# A nanobody against an anti-sigma factor antagonist

The target is an anti-sigma factor antagonist from Planctomycetia, possibly one domain of the protein.

Target sequence: MSSYQHFEVSESGDVSIVNFKSDRIMEADMIDELGGELIQLADTDTSKVLLDFSNIAFLSSAALSRLIVMHKHCLANTVSLKLSGMTSDIEKVFTVTRLNTLFDIHAEQAGALASF

Starting nanobody, numbered sequentially rather than by an antibody scheme: QVQLVESGGGVVQTGDSLMLSCTVSGHTFSILAMGWFRQTPRKQREFVAAINTVFDSTIYGNSVKGRFTVSRDNAKNMVYLRMNSLKPEDTAVYFCAVDDNLLDDRSDPNEYSYWGQGTQVTVSS

Predicted structure:
């Protein structure tokens, strides 16, 4: 299993859980590297990925663009993608951009895991 | 190498319709923004229309609103501009542009990273 620079991966059953190392996803180089690593994870033999946002305080529009790219990639490769643990500030970012209609978002990790 | 190729330009009469196409190839990224701009000699590029690839959300420049329609074909990586009720003022070189981010201002040409070489549209009186 590859070591990732911008997140750690843990397993719950057959679900790969992404835990971000930084609370702020806003710098261009970091965003490009993170986006590539998310695609790399989706290209492994995993079929279920959960992104945990519980420690995320900031997302830039460029970061949202990388999540959209990951979503499209997961759909194309039959990978189930879920998001969980957002603060109310982060939830508002998704609602204002209408991205809450694109992603499968859960309030808590346990609920997301049960829904796979 | 990323290439954007516009086609469908030409000479038409006032009141005619024309459809421009732009094909994007050679890219290794997902396209999230697509736009059309136009330019006449000695003028800055004018925003014409844009569409995003997530929700097919469109915006139009004031001078073309109600007459032009932007659309796309995701499977073919193509963006289209249908131009109805053409006027001599629409005479310009038309450029397509794309970007791999959702843009903060889709009407700003400086936000687009990749550009075509342009196609001439000439509308006679």
């Amino acid at each position: 299993m590859s070591s990732y620079q911008h997140f750690e991966v843990s397993e719950s059953g057959d679900v790969s859980i992404v835990n971000f190392k930084s609370d702020r996803i806003m710098e261009a180089d970091m965003i490009d590297e993170l986006g590539g690593e998310l695609i790399q994870l989706a290209d492994t033999d995993t079929s279920k990925v959960l992104l945990d946002f519980s420690n995320i305080a900031f997302l830039s529009s460029a970061a949202l663009s990388r999540l959209i790219v990951m979503h499209k990639h997961c759909l194309a490769n039959t990978v189930s993608l879920k998001l969980s643990g957002m603060t109310s500030d982060i939830e508002k970012v998704f609602t204002v951009t209408r991205l809450n209609t694109l992603f499968d978002i859960h309030a808590e990790q346990a609920g997301a895991l049960a829904s796979f | 190498q990323v290439q954007l190729v516009e086609s469908g330009g030409g000479v038409v009469q006032t009141g005619d319709s024309l459809m421009l196409s732009c094909t994007v190839s050679g890219h290794t990224f997902s396209i999230l923004a697509m736009g059309w701009f136009r330019q006449t000699p000695r003028k800055q590029r004018e925003f014409v229309a844009a569409i995003n690839t997530v929700f097919d959300s469109t915006i139009y420049g004031n001078s073309v609103k109600g007459r032009f329609t932007v659309s796309r074909d995701n499977a073919k990586n193509m963006v289209y501009l249908r131009m109805n009720s053409l006027k001599p003022e629409d005479t310009a070189v038309y450029f397509c542009a794309v970007d791999d981010n959702l843009l903060d201002d889709r009407s700003d040409p400086n936000e687009y990273s990749y550009w075509g070489q342009g196609t001439q549209v000439t509308v006679s009186s």

Nothing here was tested in the laboratory: all structures and effects on binding are computed predictions.

## CDR2 and CDR3 contacts

The binder's Phe55, in CDR2, packs against the target's Arg98 and Leu99. What happens with F55Y?

Predicted affinity decreases, and the starting design stays the current lead. The variant cannot be placed reliably on the target, so its contacts are unknown. The added hydroxyl may be hard to accommodate near a nonpolar surface.

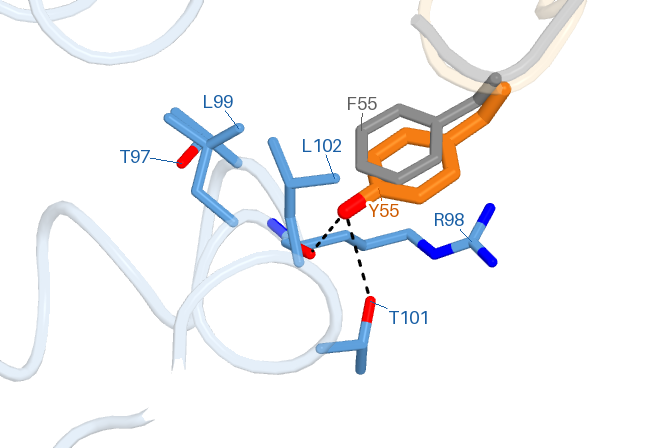
F55Y near target Arg98 and Leu99, with the old side chain in gray, the new one in orange and target residues in blue. Only one of the repeated predictions is pictured each time, with dashes for its possible hydrogen bonds; the text goes by what most predictions agree on, which may be fewer bonds.

In CDR3, Asn101 rests on the target's Ser65 and hydrogen-bonds to its Arg66. How does N101V fare?

The modelled interaction gets much weaker. Again no dependable binding position emerges. Valine's side chain cannot form hydrogen bonds, which probably matters among these polar neighbors.

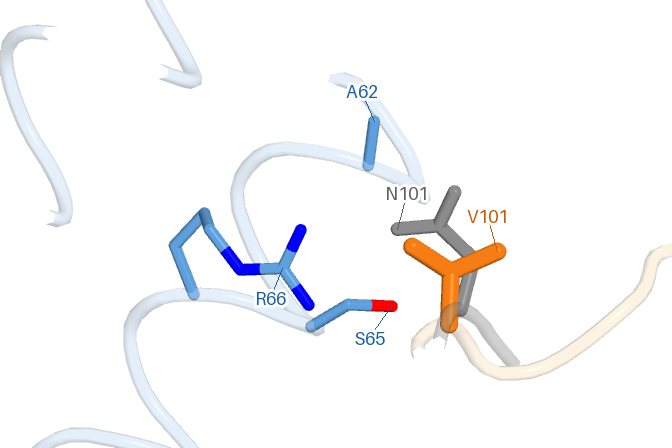
N101V laid onto the earlier design's pose, beside target Ala62, Ser65 and Arg66.

Ser57, in CDR2, makes no consistent contact with the target. What does S57D do?

Predicted affinity increases, and this variant becomes the current lead. Asp57 forms a salt bridge with the target's Arg98, and that charge pairing is the likely source of the gain. Elsewhere, the binder's Phe29 gains contacts with target Val69 and Lys72, while its Asp100 loses a salt bridge to target Arg66.

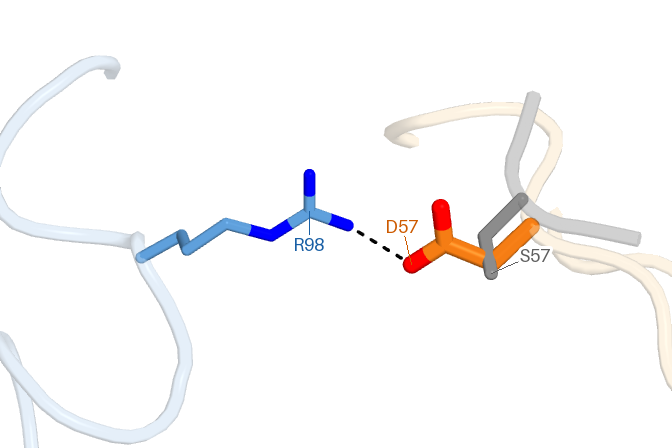
S57D beside target Arg98.

Leu103, in CDR3, also lacks a steady partner on the target. What comes of L103F?

The mutation is computed to be favorable and joins S57D in the current lead. The ring packs against target Ser61, Leu64, Ile68, Thr97 and Leu99, apparently covering a largely nonpolar patch that leucine left unused. The binder's Asp100 regains its salt bridge and Asn101 hydrogen-bonds to target Ser65, though Phe29 and Val54 give up some packing.

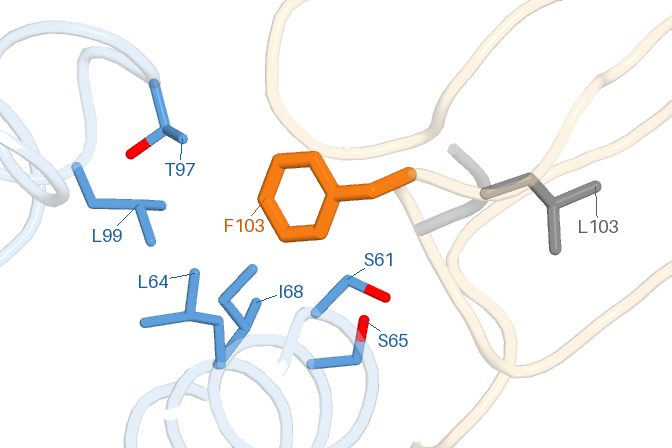
L103F among target Ser61, Leu64, Ile68, Thr97 and Leu99.

The binder's Asp57 now pairs with target Arg98. What is the effect of D57F?

Predicted affinity is far lower. Phe57 finds no lasting contact, and the binder's Phe29 loses its backbone hydrogen bond to target Lys72. A ring can stack on arginine, but here it seems to offer nothing in exchange for the salt bridge.

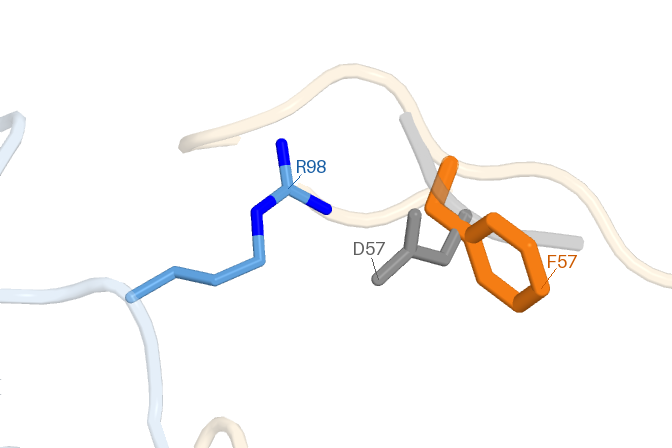
D57F beside target Arg98.

In the current lead, Phe55 lies against target Arg98. How does F55L compare?

It is computed to be strongly unfavorable. Leu55 still packs on Arg98, and the neighboring Val54 even gains contacts with target Ile68 and Leu102, so the contacts alone do not explain the drop. Taken with F55Y, the result suggests a preference for a flat, wholly nonpolar ring.

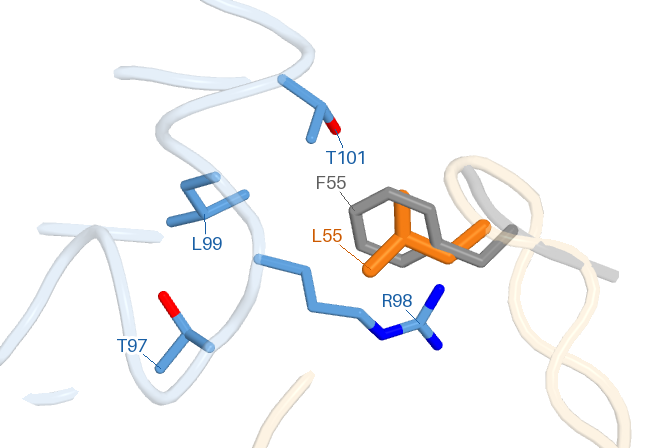
F55L near target Thr97, Arg98, Leu99 and Thr101.

The binder's Asn101 hydrogen-bonds to target Ser65. What follows from N101Y?

Predicted affinity decreases sharply. Tyrosine packs on target Ala62 and Arg66, but the bond to Ser65 is gone. In CDR1, Phe29 loses its hold on target Val69 and Lys72, and Leu32 shifts from Val69 to Lys72. The bulky ring may displace the binder as well as removing a polar contact.

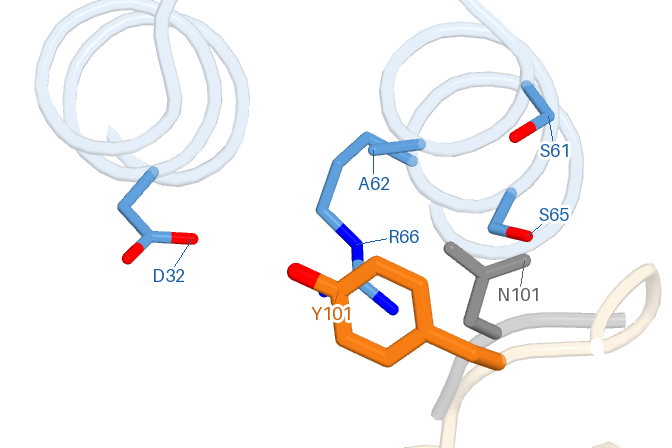
N101Y near target Ser61, Ala62, Ser65 and Arg66.

## CDR1 and CDR3 along the target's helix

Ser30, in CDR1, only grazes the target's Arg66 and Val69. What does S30G change?

Predicted affinity is about the same, and the current lead keeps serine. Glycine brushes the same residues, while the binder's Asp100 loses some packing on Arg66. The serine side chain probably contributes little directly.

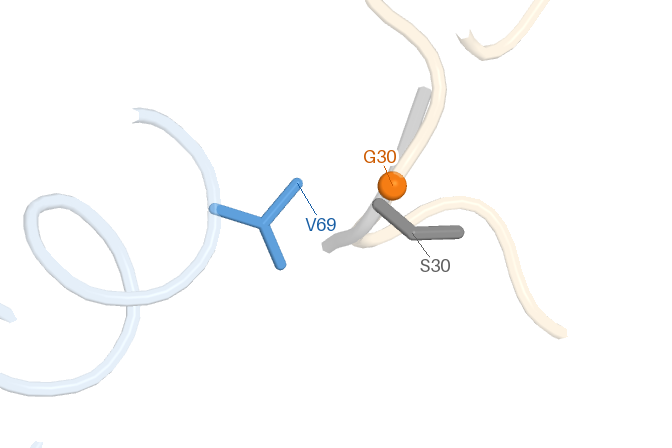
S30G beside target Val69.

How does N101D affect the binder, given Asn101's hydrogen bond to target Ser65?

The modelled interaction is essentially unchanged, and the mutation is not carried forward. Aspartate keeps the bond to Ser65. Set beside valine and tyrosine, this suggests that the position needs a compact hydrogen-bonding side chain, whether neutral or acidic.

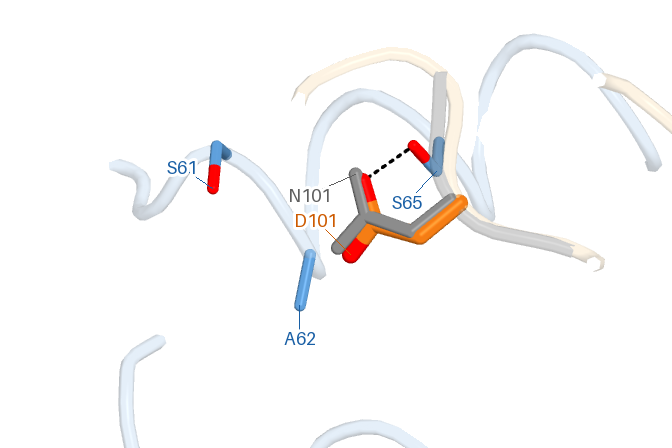
N101D near target Ser61, Ala62 and Ser65.

The binder's Leu32, in CDR1, sits against target Ser65, Ile68 and Val69. What happens with L32F?

Predicted affinity is much lower. Phenylalanine touches the same residues, but the binder's Phe29 loses its contacts with target Val69 and Lys72, and Asp100 loses its backbone hydrogen bond to target Arg66. The larger side chain probably pushes the surrounding loops away from the helix.

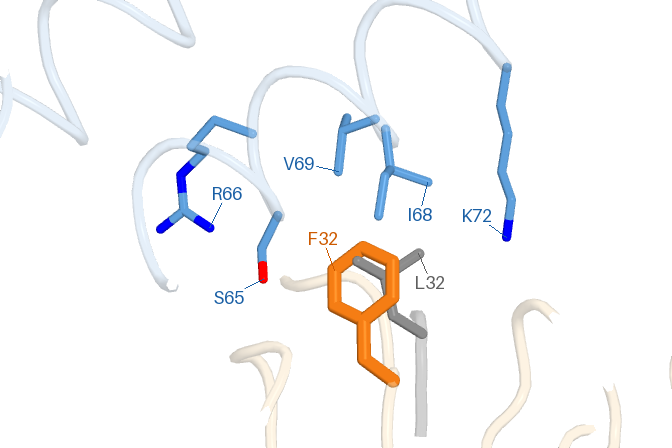
L32F against target Ser65, Ile68 and Val69, with Arg66 and Lys72 nearby.

The binder's Phe103 covers target Ser61, Leu64, Ile68, Thr97 and Leu99. What does F103D do?

The modelled interaction gets weaker. Asp103 makes only a glancing contact with Ser61. The binder's Val54 picks up target Ile68, while Asp100 loses packing on target Arg66. A short, charged side chain is presumably a poor match for the patch the ring occupied.

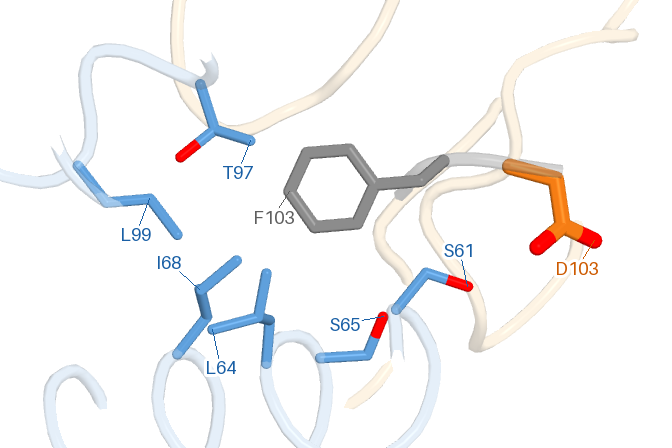
F103D near target Ser61, Leu64, Ile68, Thr97 and Leu99.

What about L32Y, at the binder leucine that touches target Ser65, Ile68 and Val69?

This mutation is computed to be highly unfavorable. The variant's placement is too uncertain to read contacts from. As with phenylalanine, the likely problem is an aromatic ring in a space suited to leucine.

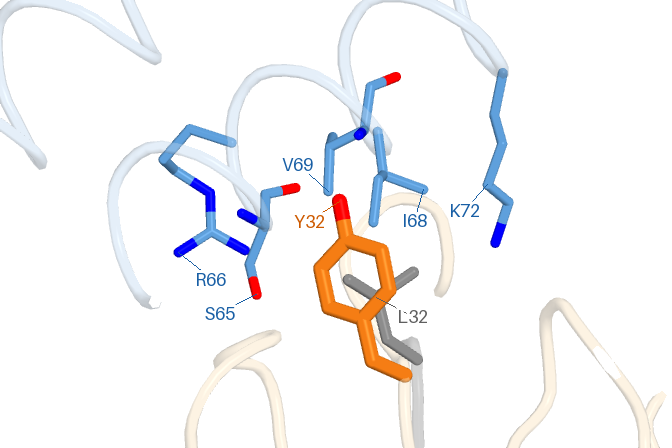
L32Y laid onto the earlier design's pose, near target Ser65, Ile68 and Val69.

## The CDR1 loop and the contact with target Arg98

Phe29, in CDR1, packs on target Val69 and hydrogen-bonds through its backbone to target Lys72. How does F29M fare?

Predicted affinity is higher, and the current lead now carries S57D+L103F+F29M. Met29 keeps the backbone bond and packs on Lys72 instead of Val69. Its flexible chain may lie along the lysine's hydrocarbon stem more comfortably than a rigid ring.

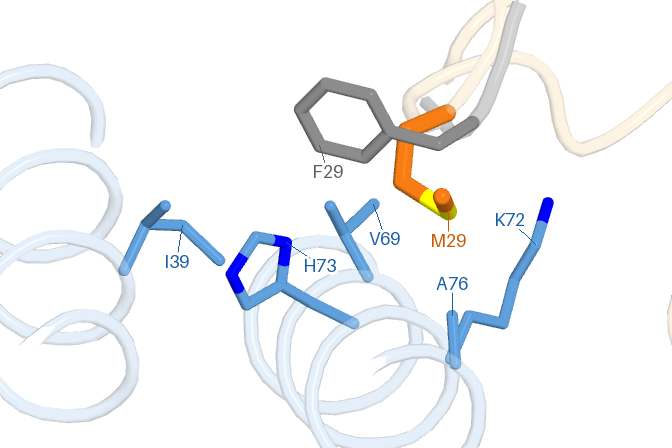
F29M near target Val69, Lys72, His73 and Ala76.

The binder's Asp57 still forms its salt bridge with target Arg98. What results from D57N?

Predicted affinity decreases. Asn57 hardly reaches Arg98. Because asparagine is close to aspartate in size and shape, the comparison points to the negative charge as the useful feature, consistent with the serine and phenylalanine results.

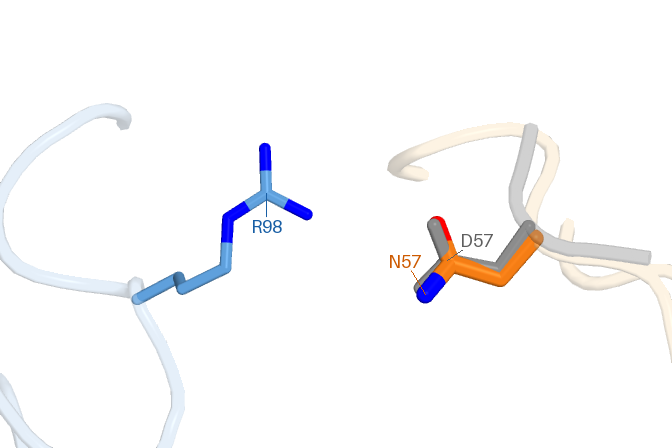
D57N beside target Arg98.

With Met29 in place, the binder's Leu32 still contacts target Ser65, Ile68 and Val69. How does L32F do in this setting?

The modelled interaction becomes far weaker. Phe32 touches Ser65 and Ile68 but not Val69. In CDR3, Asp100 loses both its backbone bond and its salt bridge to target Arg66, and Asn101 loses its bond to Ser65. Crowding again seems likely, whichever of the two residues occupies position 29.

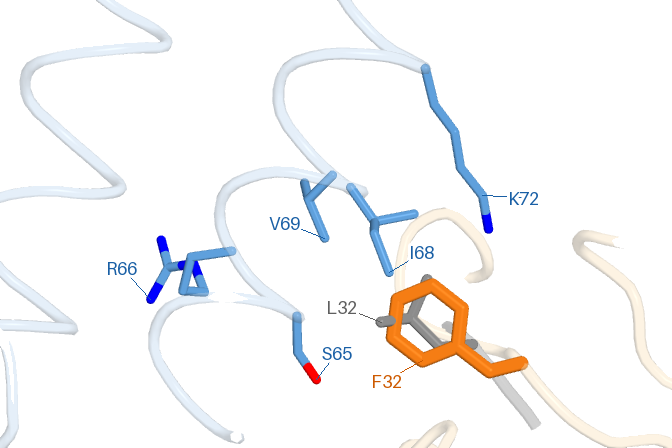
L32F in the Met29 design, near target Ser65, Arg66, Ile68 and Val69.

The binder's Ser30 remains in light contact with target Arg66 and Val69. What is the effect of S30A?

Predicted affinity is lower. Alanine makes the same faint contacts, so they do not account for the change. Since glycine was tolerated in the earlier Phe29 design, the missing hydroxyl is unlikely to be the whole explanation; loop shape may be involved.

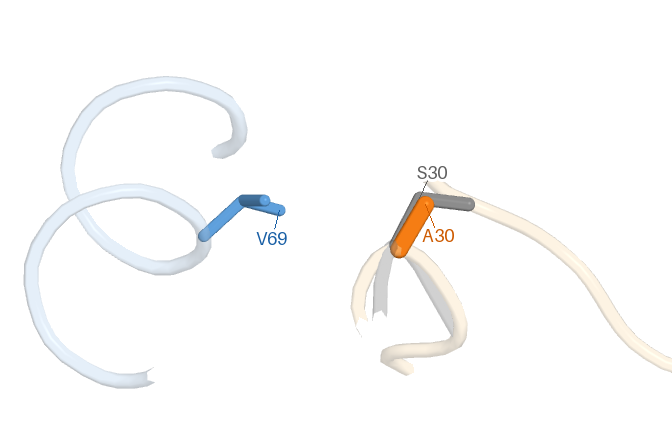
S30A beside target Val69.

And what does S30I do to that same serine, which skims target Arg66 and Val69?

Predicted affinity decreases steeply. Ile30 packs on target Lys72, while the binder's Asn101 loses a hydrogen bond to target Ser61. A bulky, branched side chain may reshape CDR1 and unsettle the wider interface.

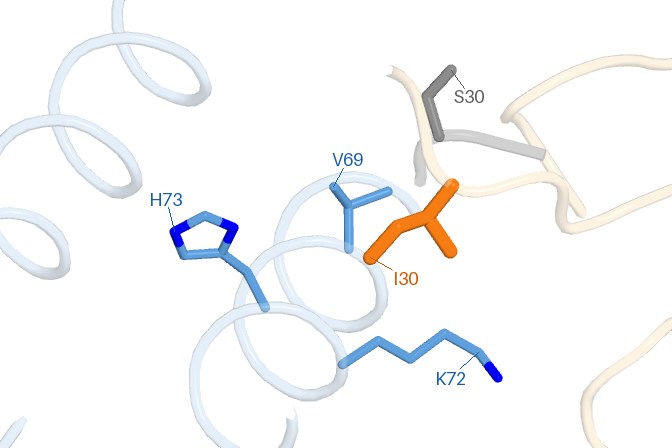
S30I near target Val69, Lys72 and His73.

## The resulting interface

The best design is F29M+S57D+L103F. Its predicted affinity is far higher than that of the starting nanobody, and its interface is modelled with confidence.

Final sequence: QVQLVESGGGVVQTGDSLMLSCTVSGHTMSILAMGWFRQTPRKQREFVAAINTVFDDTIYGNSVKGRFTVSRDNAKNMVYLRMNSLKPEDTAVYFCAVDDNLFDDRSDPNEYSYWGQGTQVTVSS

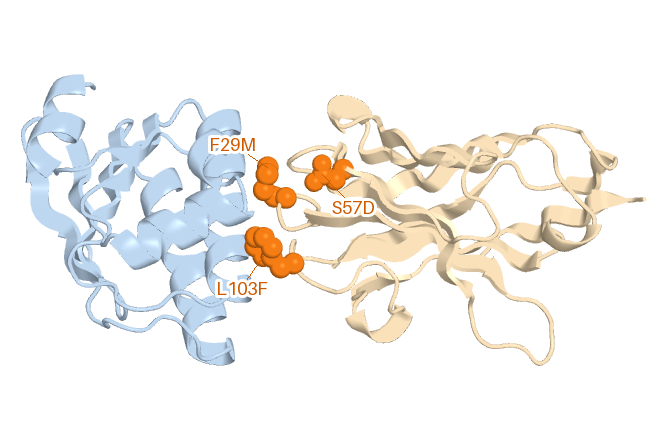
The final complex, with the target in pale blue, the binder in pale orange and the side chains that differ from the start as orange spheres.

## What this target wants from a binder

The predictions favor a binder that grips the target's helix from Ser61 to Lys72 and also engages the loop residue Arg98.

In the binder's CDR3, they favor phenylalanine at 103, which packs on target Ser61, Leu64 and Thr97 in the final design. Position 101 suits asparagine or aspartate, able to hydrogen-bond to target Ser65. The binder's Asp100, which pairs with target Arg66, and Leu102, which contacts target Ser65 and Ile68, also carry the interface but were never varied.

In CDR2, the preferred residues are a negatively charged aspartate at 57 for target Arg98 and phenylalanine at 55 against target Arg98 and Leu99. In CDR1, they are methionine at 29 along target Lys72, serine or possibly glycine at 30, and leucine at 32 against target Ser65, Ile68 and Val69.

On the binder, the predictions argue against aromatic rings at 32, alanine or isoleucine at 30, tyrosine or leucine at 55, losing the charge at 57, valine or tyrosine at 101, and aspartate at 103.